The target was a bacterial AAA family ATPase, or possibly a single domain of it.

Target sequence: MEQLQYQLKSIRLSAMAAALPTRAQEANANELPHLEFLALLLQDELDTRKERLLQRRLKAAGFPEYKTLEGFDFSFNPALNKRHILELASGSFIYQARSVLLVGPPGVGKTHLAIALGISAIHTGYTVLYRSVFDLVEDMAEAHLLGQRRQLIKKLIKPDLLIIDEFGMKNLSANAAEDLLEVFHRRYHHGANMVATNRPIEDWGKILSDNAAASAILDRLLEEAHLVKIPGRSYRLKQVVKEQKEGKNTGKSNTKSLK

Starting nanobody, numbered sequentially along the chain: QVQLQESGGGLVQAGDSLRLSCAASGRTISDYAMGWFRQAPGKEREFVAASSLNTKYADSVKGRFTISRNNAKNTVYLQMNSLKPEDTAVYYCVADPDNDGGIRYTDVVFDYWGQGTQVTVSS

Modelled complex:
């Protein structure tokens, strides 16, 4: 037993080695044919490799929290097209290198949808990177100071899906705007983007740059983009109203998170 | 540091096969993303194939080209079958220590590049 486990580990079959004692006991108890026993062991290795890859991709994505479509309350936004959201969850837009725009007022569930669609993309077999605009500004400033601009640009270009959240809630320096425009330019036809913002598309030139080169890059980014408008009241405001109806005096409450 | 040296390029007729080799030195490539790009005269560099967690091919070569590797020899191969005149290019071996590149690769992703080998396919 121990020698066989050592041999399996030495040829990078560590999950098979770990499963071997249990599978051997089950095979003896159930009188499994040798080929069925071997097939179960091979499947244990394959399933473990798939799970390890999934966890690596989830960690690399840098989501601030774990949010799923199953946890999203579509009843808060009955005008939201659930069929369209589920179609986006299939990941076809990622294969096509098309963009998704999540546009709506603060607190309506844009971040939840962005994370949930990002997690769904990983389960479908894609790589994802999530960054808020606040994180991007810090990353870019640090990269410029440390001479690591190329490493940051590579990180932003590489994922199949780049999610930029809270876009337009922080001003970009001229250097940061130029870097982000380079990322969008190099991702055109090669990677999908998802941008969550409270700013109308007309304002994006002012956020990034209003020169002709920036306008051309933005036109390519927005070409055939999926537009998801998320109307309605803030989840945070809805929670405050609910507490007031239940007799709770919350005039001072900043309550909670609908993250 | 990884150094990459391509070989096996040359002049062939349309329909022929050719095998490119890429010998790596300086580091073991077993956990690296390895790949091939090509550049025809007057054109931008184009992704051809990558061997990483998942094997990927450009649509233009899918079914005709096969990337493989021998980690014991620290070598990557590109088997090119049913060659066409439009496959004429300088072929570059590429490497990156991050072996999870998703479904597409761009040239900026790869840190290490070989010098290239010329492949010419005459009609």
């Amino acid at each position: 037993m121990e020698q066989l486990q050592y041999q399996l580990k030495s040829i990078r079959l560590s999950a098979m080695a770990a499963a071997l004692p249990t599978r051997a006991q089950e095979a003896n108890a159930n009188e499994l044919p040798h080929l069925e026993f071997l097939a179960l062991l091979l499947q244990d290795e394959l399933d473990t490799r798939k799970e390890r890859l999934l966890q690596r991709r989830l960690k690399a994505a840098g989501f601030p929290e774990y949010k799923t479509l199953e946890g999203f309350d579509f009843s808060f936004n009955p005008a939201l097209n659930k069929r369209h959201i589920l179609e986006l969850a299939s990941g076809s837009f990622i294969y096509q290198a098309r963009s998704v725009l999540l546009v709506g007022p603060p607190g309506v569930g844009k971040t939840h949808l962005a994370i949930a669609l990002g997690i769904s993309a990983i389960h479908t077999g894609y790589t994802v990177l999530y960054r808020s605009v606040f994180d991007l500004v810090e990353d870019m400033a640090e990269a410029h100071l440390l001479g690591q601009r190329r490493q940051l640009i590579k990180k932003l270009i590489k994922p199949d899906l780049l999610i930029i959240d809270e876009f337009g809630m922080k001003n970009l320096s001229a250097n940061a705007a130029e870097d982000l425009l380079e990322v969008f330019h190099r991702r055109y036809h090669h990677g999908a983007n998802m941008v969550a913002t409270n700013r109308p598309i007309e304002d994006w030139g002012k956020i990034l740059s209003d020169n002709a080169a920036a306008s051309a890059i933005l036109d390519r980014l927005l070409e055939e983009a999926h537009l998801v408008k998320i109307p309605g009241r803030s989840y945070r405001l809805k929670q405050v109203v609910k507490e007031q109806k239940e007799g709770k005096n919350t005039g001072k409450s900043n309550t909670k998170s609908l993250k | 540091q990884v150094q990459l040296q391509e070989s096996g390029g040359g002049l062939v007729q349309a329909g022929d096969s050719l095998r490119l080799s890429c010998a790596a030195s300086g580091r073991t490539i077993s956990d690296y993303a390895m790949g091939w790009f090509r550049q025809a005269p007057g054109k931008e560099r184009e992704f051809v194939a990558a061997s990483s967690l998942n094997t990927k091919y450009a649509d233009s070569v899918k079914g005709r080209f096969t990337i493989s590797r021998n980690n014991a020899k620290n070598t990557v191969y590109l088997q090119m079958n049913s060659l066409k005149p439009e496959d004429t290019a300088v072929y570059y071996c590429v490497a990156d220590p991050d072996n999870d590149g998703g479904i597409r690769y761009t040239d900026v992703v790869f840190d290490y590049w070989g010098q290239g080998t010329q492949v010419t396919v005459s009609s």

All structures and changes in binding described here were predicted, not measured.

In the first trial, the Y105Q variant was predicted to bind far more weakly than the starting design. Binder Y105, in the CDR3 loop, had made no persistent contact with the target, yet with glutamine there the nanobody could not be placed reliably. The contacts did not explain the loss.

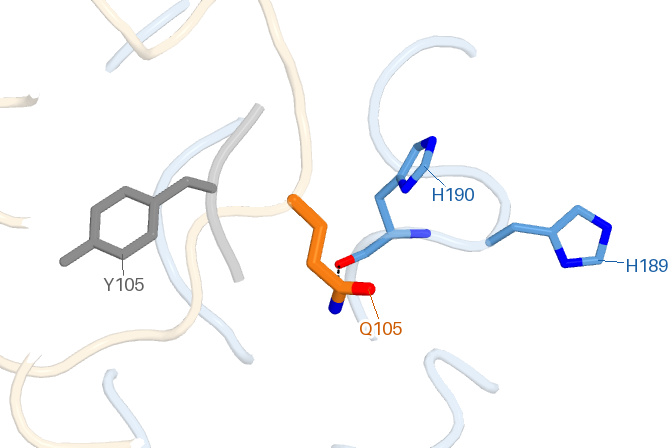
Y105Q near target H189 and H190, with the old side chain gray, the new one orange and target residues blue. Here and below, any dashes link polar atoms that lie close in one sampled model; only those that persist from model to model count as bonds in the text.

N54S+V108A merited attention because it improved predicted binding. Position 54, in CDR2, had no lasting target contact as either asparagine or serine. In CDR3, V108 had rested against target I157, whereas the smaller alanine only grazed target R186, and binder R104 lost its hydrogen bond to the backbone of target I94. These changes offered no evident reason for a gain, and neither edit could be credited alone. Both were carried forward.

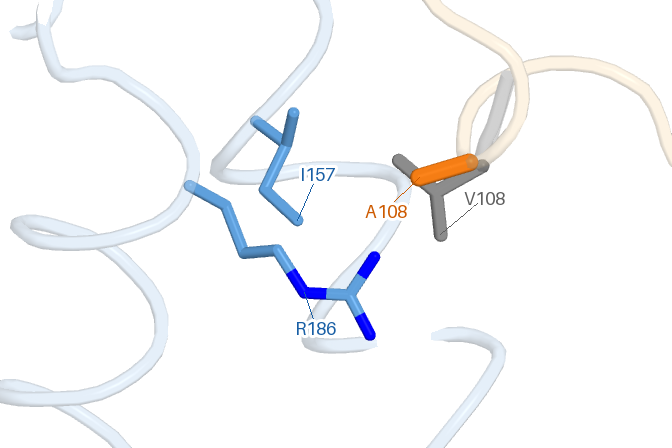
V108A with target I157 and R186.

For I103L+A108P, the computed result was a large loss relative to the best design so far. Binder I103, in CDR3, had packed against target Y95, Y126 and D160 and made a backbone hydrogen bond to D160; leucine kept only the Y126 contact. Proline at 108 brushed target K154 and I157. Binder D100 and G101 gained backbone hydrogen bonds to target R57, but the D100 salt bridge to it disappeared. Either leucine's different branching or proline's constraint on the backbone could have unsettled the loop.

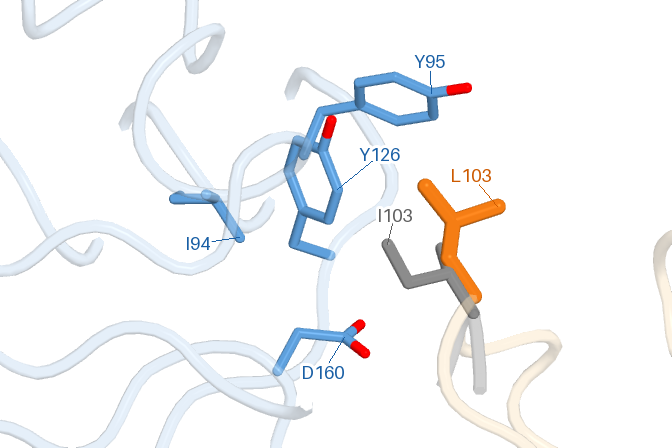
I103L with target I94, Y95, Y126 and D160.

With D98E+D100W, predicted binding deteriorated sharply. Both CDR3 aspartates had faced positive charges: D98 held target K158 through a salt bridge, packing and a backbone hydrogen bond, and D100 paired with target R57. The variant had no dependable pose. Glutamate kept the charge but lengthened its reach, while tryptophan replaced charge with bulk, and their effects could not be separated.

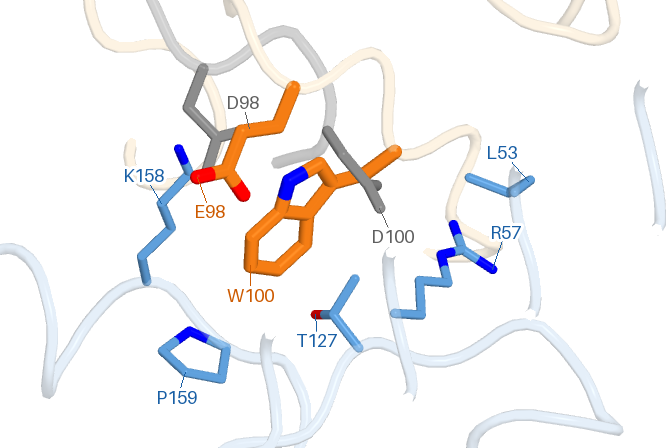
D98E and D100W with target L53, R57, T127, K158 and P159.

D96G was informative because it severely impaired modelled binding. Binder D96, near the beginning of CDR3, had formed another salt bridge to target K158, and the glycine variant could not be positioned with confidence. Glycine removes the carboxylate and also loosens the backbone, so both lost attraction and a less ordered loop were plausible causes.

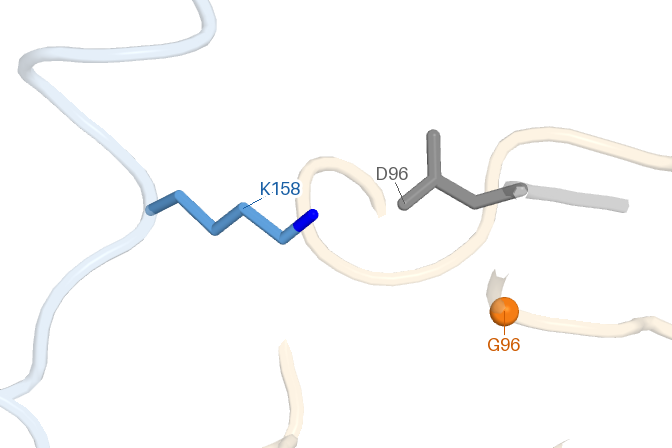
D96G with target K158.

When G102K was examined, its predicted binding fell far below that of the best design so far. Binder G102, in CDR3, had lain in light contact with target T127 and D160. Although lysine might have paired with D160, no convincing complex emerged. The loop may have needed glycine's small size or flexibility here, and a positive charge was probably unwelcome so near target R57.

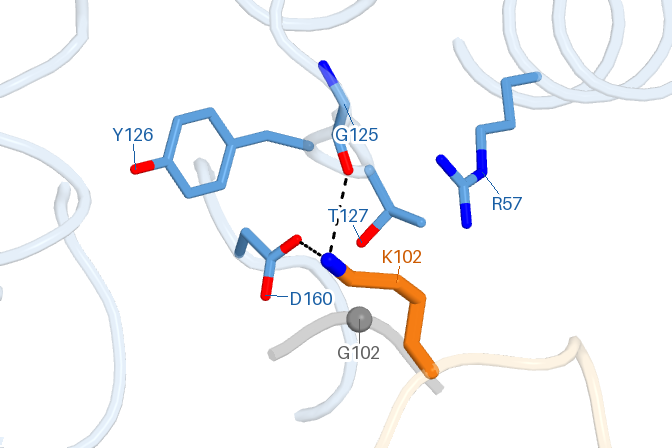
G102K with target R57, G125, Y126, T127 and D160.

The D98N variant was expected to lose much of its binding. Asparagine is almost the same size as aspartate and can still form hydrogen bonds, but it could not reproduce the salt bridge to target K158, and the binder's placement became uncertain. This single edit suggested that the negative charge at 98 mattered in itself.

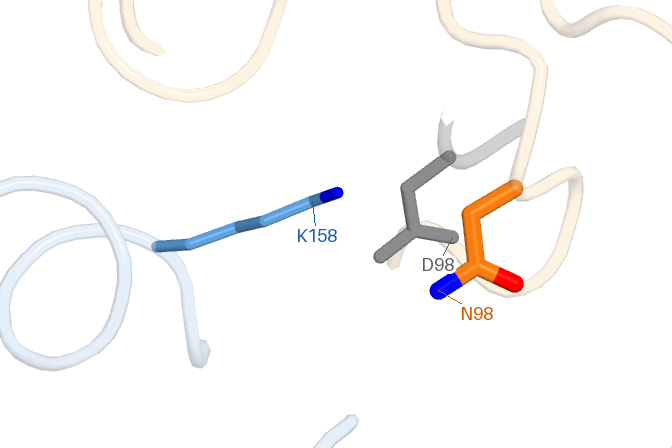
D98N with target K158.

I103N deserved a look because it weakened predicted binding, though less drastically. Asparagine retained the backbone hydrogen bond to target D160 but lost isoleucine's packing against target Y95, Y126 and D160. A polar amide was presumably a poor substitute for a hydrocarbon side chain beside aromatic rings.

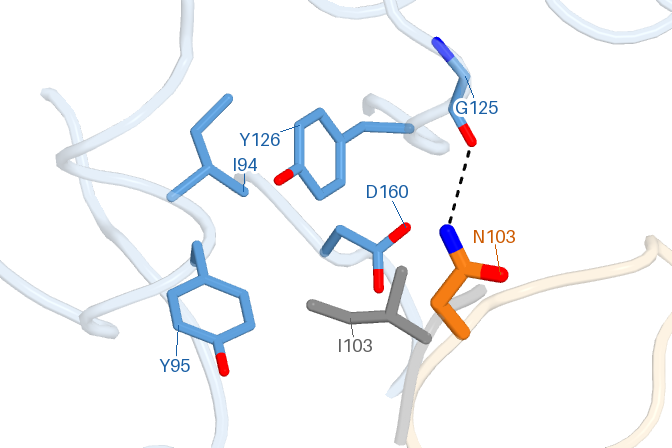
I103N with target I94, Y95, G125, Y126 and D160.

For T106A+F110E, the prediction was a large loss against the best design so far. Within CDR3, T106 had packed against target H190, while F110 had no consistent target contact. The variant gave no trustworthy pose. Alanine offered less surface to the histidine, and glutamate removed a ring that may have supported the loop's own fold, but the trial did not distinguish these possibilities.

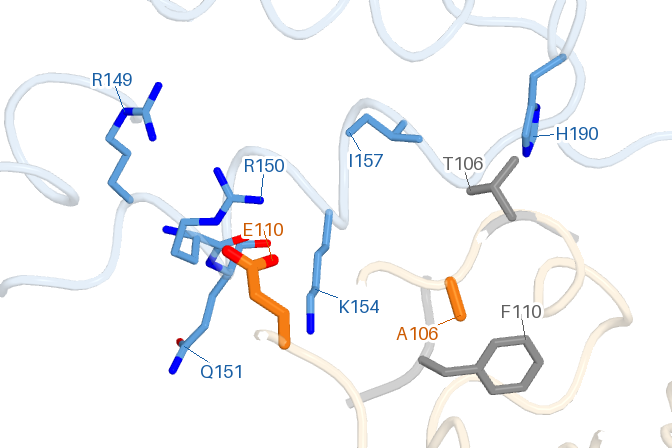
T106A and F110E, with the variant laid onto the earlier design's pose, beside target R149, R150, Q151, K154, I157 and H190.

For the I103P variant, binding was expected to deteriorate greatly. Proline only skimmed target D160, giving up isoleucine's packing and its backbone hydrogen bond; a new contact between binder Y105 and target H190 evidently did not compensate. Proline has no backbone NH and restricts the chain's shape. Together with the leucine and asparagine variants, this suggested that position 103 needed both a well-fitting hydrophobic side chain and a backbone free to form hydrogen bonds.

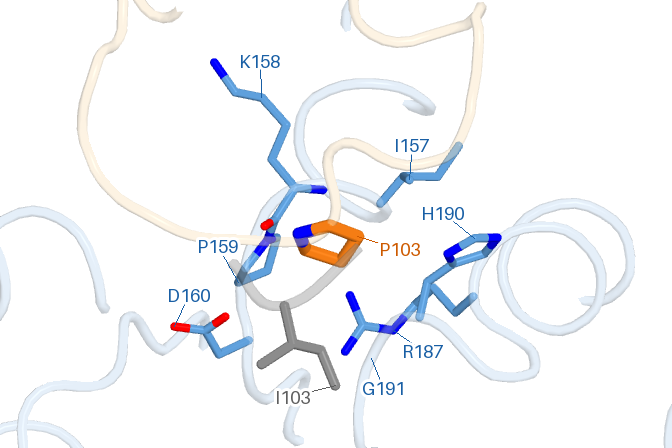
I103P, with the old binder laid onto the new pose, beside target I157, K158, P159, D160, R187, H190 and G191.

D31Y+D100R was of interest because it strongly reduced computed binding. Binder D31, in CDR1, had formed a salt bridge with target R12, as D100 had with target R57. Tyrosine neutralized one position, arginine reversed the charge of the other, and no reliable arrangement was found. Repulsion from R57 was a likely contributor, although D100 had again been changed only alongside another edit.

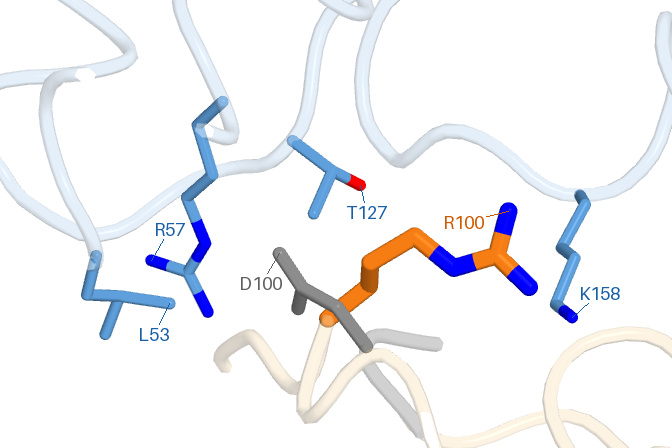
D100R with target L53, R57, T127 and K158.

Predicted binding of the F110Y variant showed a gain over the best design so far. Tyrosine kept the aromatic ring that glutamate had removed and added a hydroxyl, making marginal contact with target K154. More changed elsewhere: binder D100 exchanged its salt bridge to target R57 for one to R56, and gained a backbone hydrogen bond to R57 and packing against target L53. Binder L53 lost its contact with target L53, as did binder I103 with target Y95. Any benefit may therefore have come indirectly, through the seating of the loop. F110Y was retained.

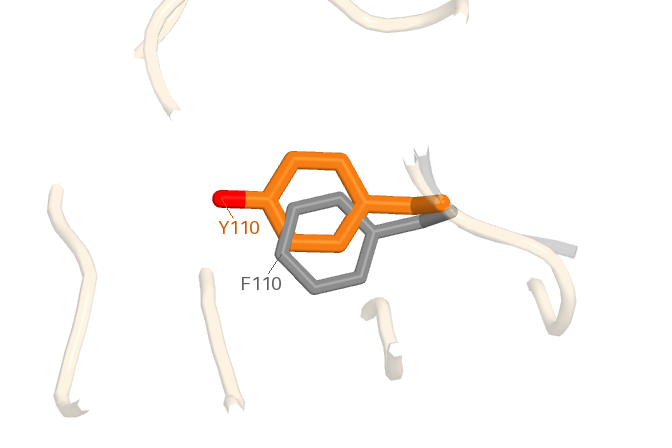
F110Y, with no target residue close enough to be drawn.

The D107N variant was predicted to bind less well. Both the aspartate and its replacement at this CDR3 position made only glancing contact with target R186, so the contacts did not account for the decline. Charges attract over a distance, however, and the amide may have forfeited a loose attraction to the arginine.

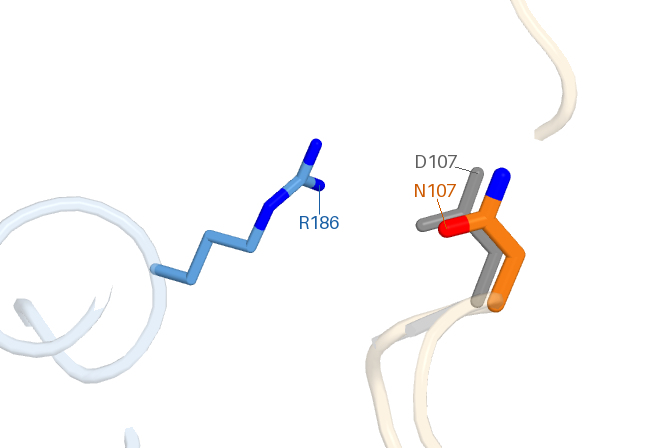
D107N with target R186.

G101N was worth examining because it strengthened modelled binding. In CDR3, glycine had lightly touched target R57, T127 and K158, and asparagine stayed near the first two. Binder D100 left target R56 and L53 to pack against R57 and restore that salt bridge, while binder L53 regained target L53. Binder D98 lost its backbone hydrogen bond to target K158. Asparagine tolerates many of the turn conformations that glycine adopts while being less flexible, so it may have steadied the loop. The edit was kept.

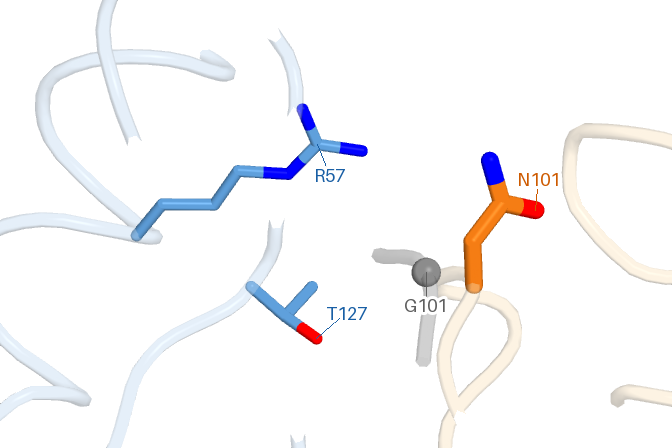
G101N with target R57 and T127.

For Y105Q+T106V, the computed result was an improvement on the best design so far, and both edits were adopted. By this stage binder Y105 lay against target H190, and glutamine preserved that contact. T106 had been hydrogen-bonded to target R186; valine, similar in shape but nonpolar, packed instead against target I157, R186 and H190. Binder A108 lost the packing it had acquired against R186. The broader contact of valine was a plausible source of the gain, but it was never tested alone. Y105Q had fared very poorly by itself in the starting design, so its effect could not be judged apart from the surrounding sequence.

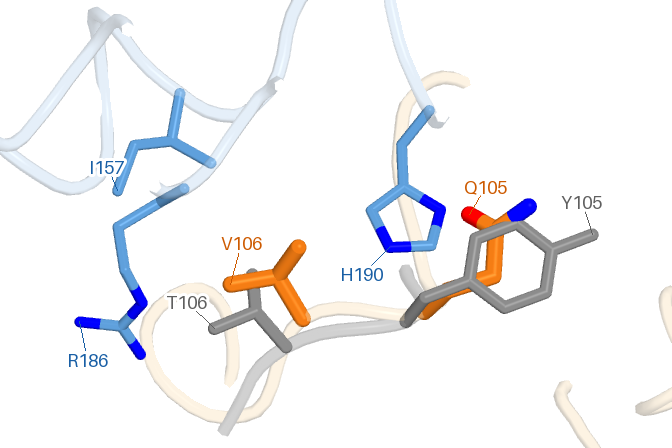
Y105Q and T106V with target I157, R186 and H190.

The best design overall carried N54S+G101N+Y105Q+T106V+V108A+F110Y. It was predicted to bind far better than the starting nanobody, with a confidently modelled interface.

Final sequence: QVQLQESGGGLVQAGDSLRLSCAASGRTISDYAMGWFRQAPGKEREFVAASSLSTKYADSVKGRFTISRNNAKNTVYLQMNSLKPEDTAVYYCVADPDNDNGIRQVDAVYDYWGQGTQVTVSS

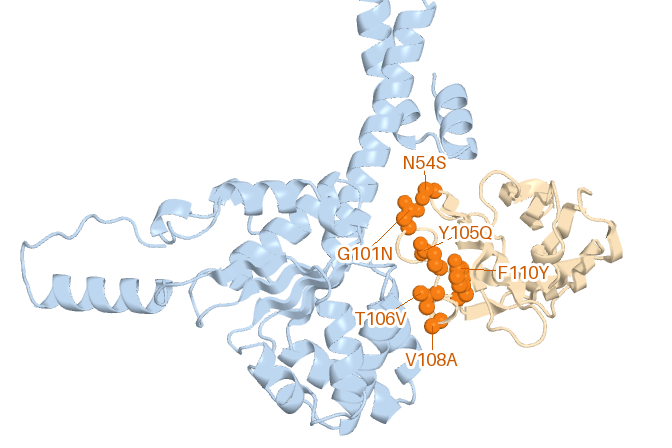
The final complex, with the target pale blue, the binder pale orange and the side chains that differ from the start as orange spheres.

The predictions favored an acidic CDR3 spread across a basic target surface. In the final model, binder D96 paired with target K154 and K158, D98 with K158, D100 with R57, D107 with R186, and D111 with K154. Single edits supported keeping the charges at 96, 98 and 107, whereas the evidence for D100 came from paired edits and D111 was untested. Binder R104 lay close to the like charge of target K158, a possible liability that was also left untested.

Among these charges, the models favored compact, branched hydrophobic side chains. Binder I103, now away from the target tyrosines, packed against target K158, P159, R187, H190 and G191, with a backbone hydrogen bond to K158. Binder V106 and V109 shared target I157, binder Q105 met target H190, and L53 of CDR2 met target L53. The preferred loop also had asparagine at 101, glycine at 102 and tyrosine at 110. The predictions argued against neutralizing or reversing the CDR3 acids, placing lysine at 102, or replacing I103 with a polar residue or proline.